How do you grip a protein surface made mostly of β-strands, where acids and arginines lie side by side with a few hydrophobic groups and exposed backbone? A partner has to cover the nonpolar parts while accommodating charges of both signs. Our target is a thioesterase domain-containing protein from unclassified Actinomycetota, and our binder is a helical miniprotein of 90 residues. Every structure and binding effect here comes from computation, and nothing has been measured.

The target's sequence is: MTASVTPLRLETARVALLRVDETTDERRAEVRVFLQWEGEDHVGVVAGDPAASGRAGLVAAATLRAVASLDDQDYRLVDTSTAQSGGATIALVVVEDPDGGRPLVGTTVIDEDNRQVAFAKASLDAVNRRLGHHG

The starting binder is: NEEESESEEERRRREKEEKFRRSLRRLVRQYVRQYPKAVDDPEFREKAIKTFFKYLEDFAREFYGGDEKKVKKVMKELKKLFKEELKKNQ

Predicted starting complex, target first:
Amino acid sequence: MTASVTPLRLETARVALLRVDETTDERRAEVRVFLQWEGEDHVGVVAGDPAASGRAGLVAAATLRAVASLDDQDYRLVDTSTAQSGGATIALVVVEDPDGGRPLVGTTVIDEDNRQVAFAKASLDAVNRRLGHHG
Amino acid sequence: NEEESESEEERRRREKEEKFRRSLRRLVRQYVRQYPKAVDDPEFREKAIKTFFKYLEDFAREFYGGDEKKVKKVMKELKKLFKEELKKNQ
């Protein structure tokens, strides 16, 4: 139960982000993203460099691995970044279309309440329309 | 009939608990499947595993309302499953 979490704005077969968690020391970081879909919990796990500058990529990649467990599809992370528009800071995630089409792009506004999870939310935004389309 | 009402409520509760326990076992299996084999750092691995299980334990406490006996029982079963799954993935 995610009682203190603001509901996602996704409109259809909803994936709920439960938690972004990590274990980090000087040599390594492991990021775990937990999500719920159709009443079942899933986790995606990625390990990589502990550098703070790479955290967005680890969070996004772990989210995509959690999503892969939902529809048995390999979503490849292309890039993560931030952008400024109208005074808002925006998390951007780009994911390779598994069917070879145009890149899948997801966004969310970063604020003080969602900084740790923003790139997980953006990753879900990128792939939401594709969940359940592939066998 | 009061017993029929309690029996239905008990059935729903058992079904919720069974679904919850299946969900936790799924998480353990998914974590082990994604377990990085290239990690040659046992201290980091132990810390990461403890943190993963701490989350599962917090989730179990939320579900069981702090019933520590039920939490301890399910956590013991999950740790046993973790060890079994590691052997399969070697």

The binder meets the target with its first two helices and the loop between them. Each mutant is made from the current lead, initially this starting design, and compared with it.

We begin with K70A, in the binder's third helix, where the lysine has no steady target contact. Predicted binding is unchanged. The alanine makes no contact either, and although binder K19 slips off target G39, there is no apparent cost. We keep the lysine.

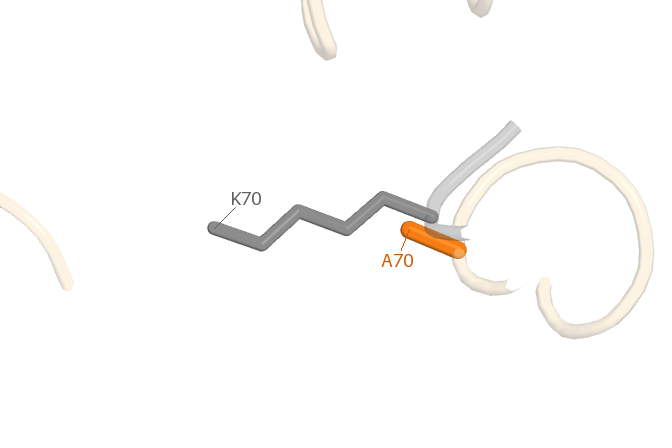
The K70A site, with the old side chain gray and the new one orange; target residues, blue in the close-ups, are too distant to appear here. Throughout, dashed lines are the polar contacts of just the one model drawn; the description keeps to bonds found in a majority of the models.

Next comes Q34M+V39A+D41R+A48I. Binder Q34 hydrogen-bonds to the backbone of target V43 and V45, and binder V39 rests on target R28. Binder D41 pairs with target R27 while sitting near target D25, and binder A48 touches target T23. This mutant is predicted to bind far more weakly. The methionine still lies along the strand but loses the hydrogen bonds, and the alanine loses its contact. The arginine trades partners, pairing with target D25 but facing the like charge of R27, while the isoleucine adds a contact with target E30. Leaving the strand's backbone without a polar partner is a plausible cause, though no mutation is isolated.

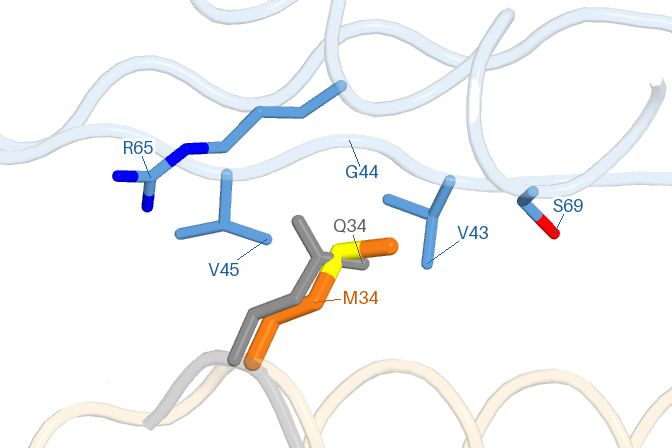
Q34M, with target V43, G44, V45, R65 and S69.

In K19W+S23A+F44M+T51S, we replace a lysine touching target G39, a serine bonded to the backbone of target D41, a phenylalanine spread over target T23 to D25 and R28 to E30, and a threonine bonded to target T23. Predicted binding is reduced. The tryptophan keeps the G39 contact, and the new serine bonds to target R32 instead. The alanine cannot hydrogen-bond through its side chain, and the methionine misses target T23 and T24. Either loss could contribute.

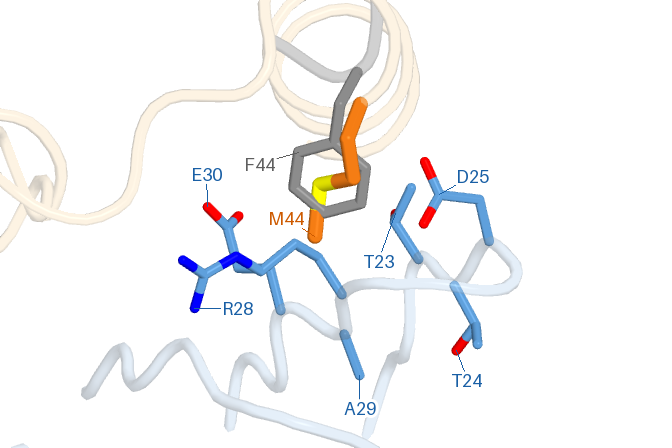
F44M, with target T23, T24, D25, R28, A29 and E30.

Now consider K47R, in the second helix, where the lysine leans on target T23. The mutation is predicted to be harmless. Arginine forms a salt bridge with target D25 in place of that contact, perhaps an even trade, and the current lead stays.

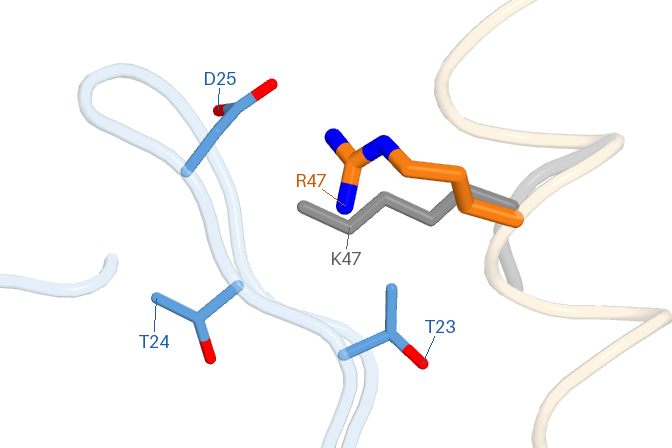
K47R, with target T23, T24 and D25.

Further along that helix is F59R, replacing a phenylalanine that sits against target D41. The mutant is predicted to bind more tightly. Arginine makes a salt bridge with that aspartate, and neighboring binder D58 gains one with target R19. A carboxylate is probably better served by a polar partner than by a nonpolar ring. This becomes the current lead.

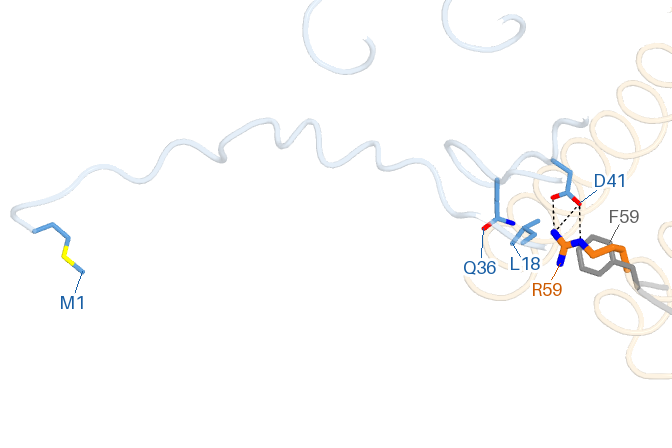
F59R, with target M1, L18, Q36 and D41.

R61K exchanges an arginine that has no lasting contact with the target. Predicted binding stays about the same. The lysine keeps the charge and likewise finds no partner, so we leave it behind.

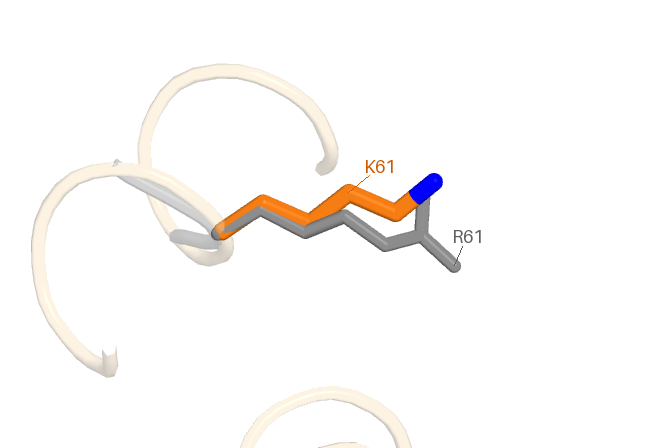
R61K, with no target residue near enough to draw.

With A38V we move to the binder's loop, at an alanine that also lacks a steady contact. This is predicted to be harmless. The valine's extra bulk does not engage the target, and the alanine stays.

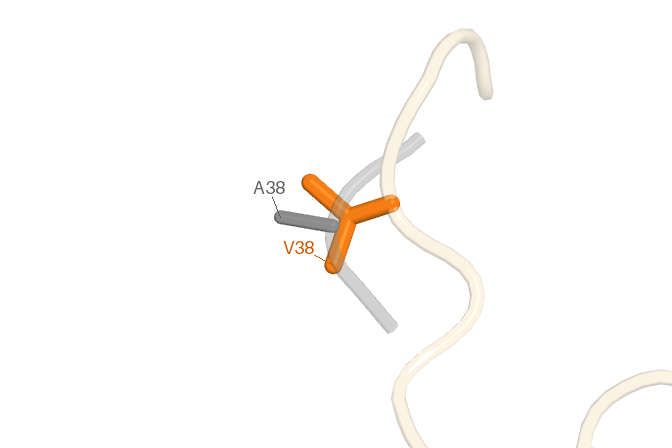
A38V, with no target residue in drawing range.

What about F52K? This binder phenylalanine lies against target R32 and F34. The mutant is a much poorer predicted binder. Lysine keeps the F34 contact but loses R32, and binder Q30 gives up its hydrogen bond to target H42. An aromatic ring can pack against both an arginine and another ring, whereas lysine offers less surface and probably brings an unwelcome positive charge near R32.

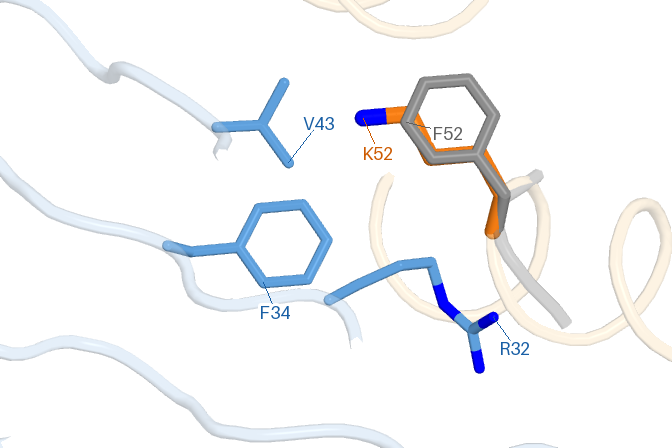
F52K, with target R32, F34 and V43.

F52N puts a neutral amide in place of the same ring between target R32 and F34. It is predicted to destabilize the complex, though less severely than lysine. Asparagine touches R32 but not F34. Neither replacement spans both residues, which suggests that the ring's coverage matters apart from any charge effect. We keep the phenylalanine.

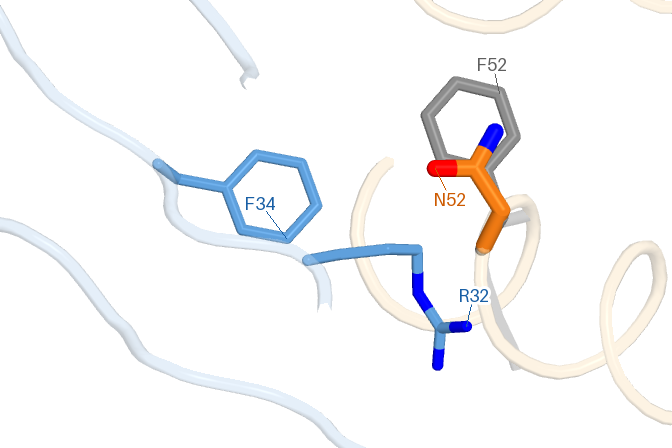
F52N, with target R32 and F34.

R26D reverses a charge in the first helix, where the arginine pairs with target E40 and touches H42. Predicted binding is essentially unchanged. The aspartate makes no steady contact, so that salt bridge seems dispensable, perhaps because water competes well for it. The current lead stands.

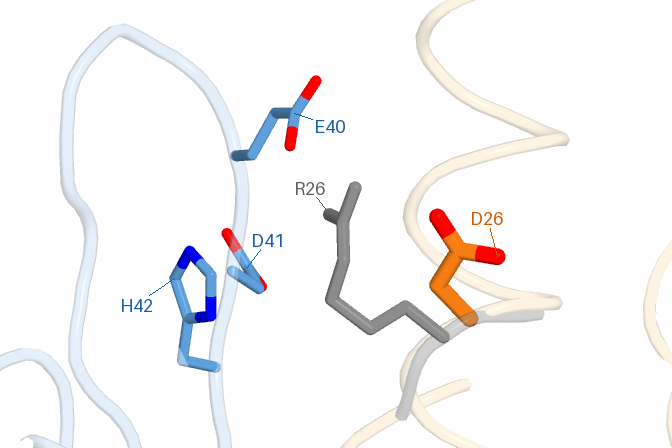
R26D, with target E40, D41 and H42.

One turn away, R22E replaces another arginine paired with target E40. The reversal is predicted to be harmless. Glutamate finds no partner, so either bridge to E40 can apparently be spared, although we have not removed both together. Again the arginine stays.

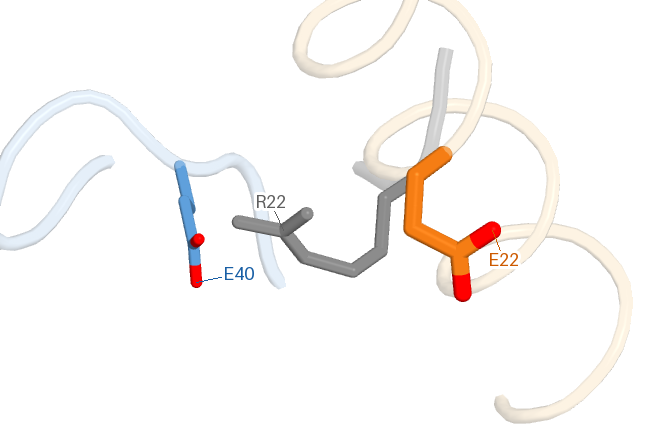
R22E, with target E40.

R22V+V39I+F44I+D58E alters that same arginine, a valine now just grazing target R28, the broadly packed phenylalanine, and the aspartate paired with target R19. The combination is predicted to be harmful. V22 loses the bridge to target E40, I39 remains marginal, and E58 preserves the bridge to target R19. I44 reaches only target T24, D25 and R28. Since position 22 tolerated losing its bridge before, reduced coverage at 44 is the likeliest explanation, but it is not tested alone.

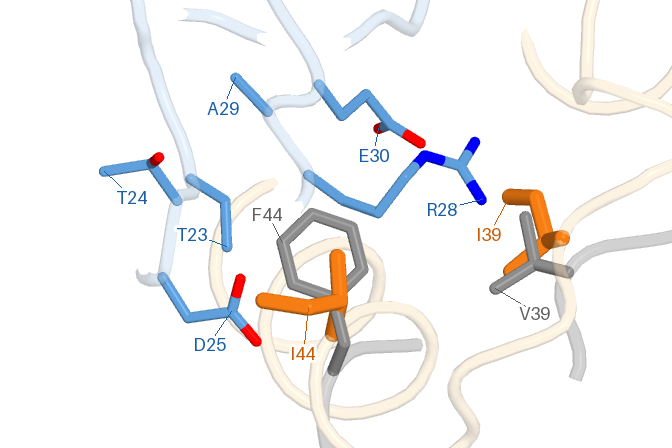
F44I and V39I, with target T23, T24, D25, R28, A29 and E30.

D40E lengthens an acid in the binder's loop that only brushes target R28. Predicted binding does not appreciably move. The glutamate's contact is just as faint, and we retain the aspartate.

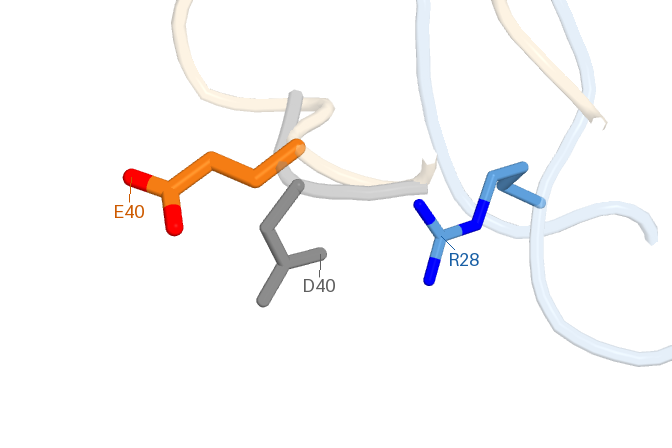
D40E, with target R28.

R59Y replaces the arginine paired with target D41. The mutant is predicted to bind about as well as the current lead. Tyrosine lies against that aspartate and hydrogen-bonds to it, while binder D58 loses its bridge to target R19. Tyrosine and arginine both supply a donor that phenylalanine lacks, so hydrogen bonding may matter more here than charge. We continue with arginine.

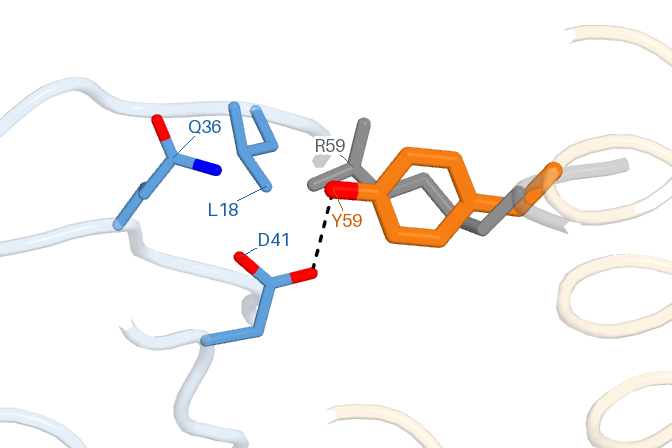
R59Y, with target L18, Q36 and D41.

Now take S23I+L27F+D41N+D58T. Binder S23 bonds to the backbone of target D41, and binder L27 nestles among target F34, D41, H42 and V43. Binder D41 and D58 pair with target R27 and R19, respectively. Predicted binding is reduced. The phenylalanine keeps leucine's neighbors, but the isoleucine touches target D41 without a hydrogen bond, and both salt bridges disappear. The lost polar contacts may add up, though we cannot apportion the effect.

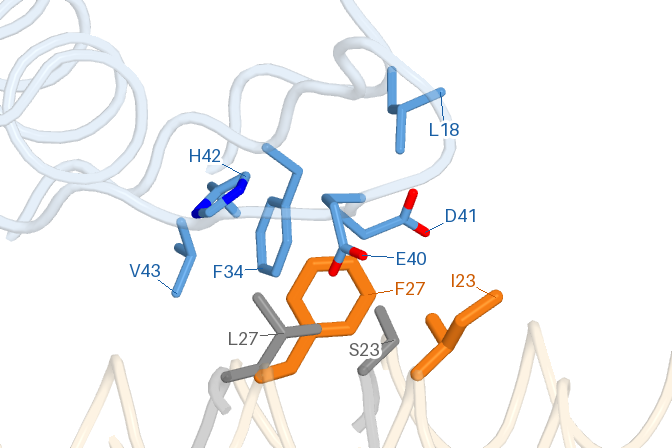
L27F and S23I, with target L18, F34, E40, D41, H42 and V43.

In Y31M+V39W+F44Y+A48K, binder Y31 starts out bonded to target E30 and lying over R32 and V45. Binder V39 skims target R28, F44 covers its broad patch, and A48 touches target T23. This mutant is predicted to destabilize the complex greatly. The binder shifts position, M31 makes only glancing contacts, and W39 makes no steady one. Y44 bonds to target E30 but packs only against R28. K48 engages target T23 and E30, yet brings its charge close to R32. Disturbing both aromatic residues while crowding a small position could explain the shift.

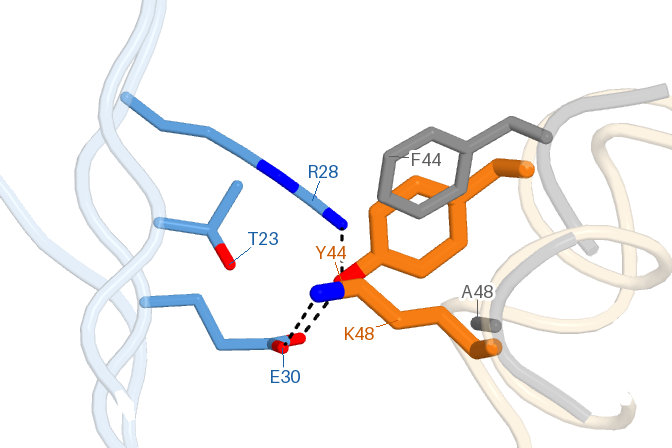
F44Y and A48K, with target T23, R28 and E30, and the old binder superimposed on the new pose.

R26K+Y35M+K47R+T51H changes the arginine at target E40 and H42, a tyrosine resting on target E30, the lysine on target T23, and a threonine now lying against target R32. Predicted binding is improved. K26 keeps the bridge to target E40, and M35 only grazes target V45. R47 touches target T23 and pairs with D25, while H51 both packs against T23 and hydrogen-bonds to it. A closer fit around T23 may be responsible, but K47R alone was neutral in an earlier design and the others are untested singly. All four mutations are carried forward.

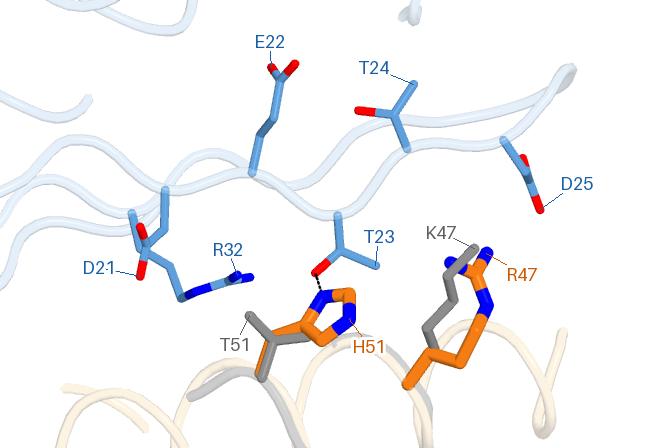
T51H and K47R, with target D21, E22, T23, T24, D25 and R32.

That mutant is our best design. It carries R26K+Y35M+K47R+T51H+F59R, has a confidently modelled interface, and is a better predicted binder than the starting design.

Its sequence is: NEEESESEEERRRREKEEKFRRSLRKLVRQYVRQMPKAVDDPEFRERAIKHFFKYLEDRAREFYGGDEKKVKKVMKELKKLFKEELKKNQ

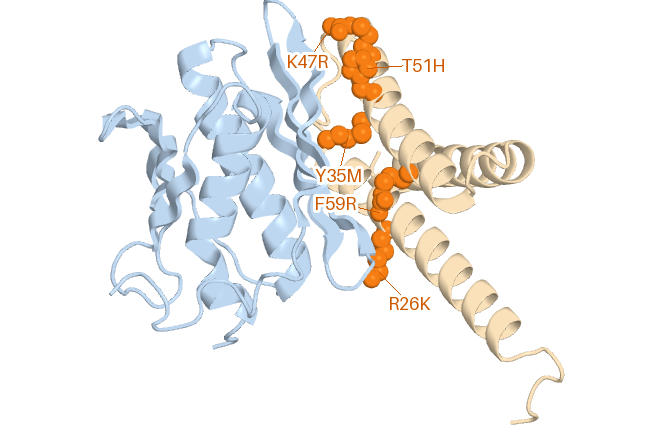
The final complex, with the target pale blue, the binder pale orange, and side chains that differ from the start as orange spheres.

So what does this target want? The predictions most clearly favor phenylalanine at binder position 52, spanning target R32 and F34, and a donor such as arginine or tyrosine at 59, facing target D41. On the weaker evidence of combined mutations, they favor keeping binder F44 over its broad patch, Y31 at target E30, and S23 and Q34 bonded to the target's backbone, with a small residue at 48. They also favor the combination that includes binder R47 and H51 near target T23 and D25. Binder positions 38, 40, 61 and 70 tolerate the changes tried, as do 22 and 26 individually. What the predictions warn against is a charged or small polar residue at 52, and combinations that strip away aromatic coverage or backbone hydrogen bonds, even when new salt bridges appear.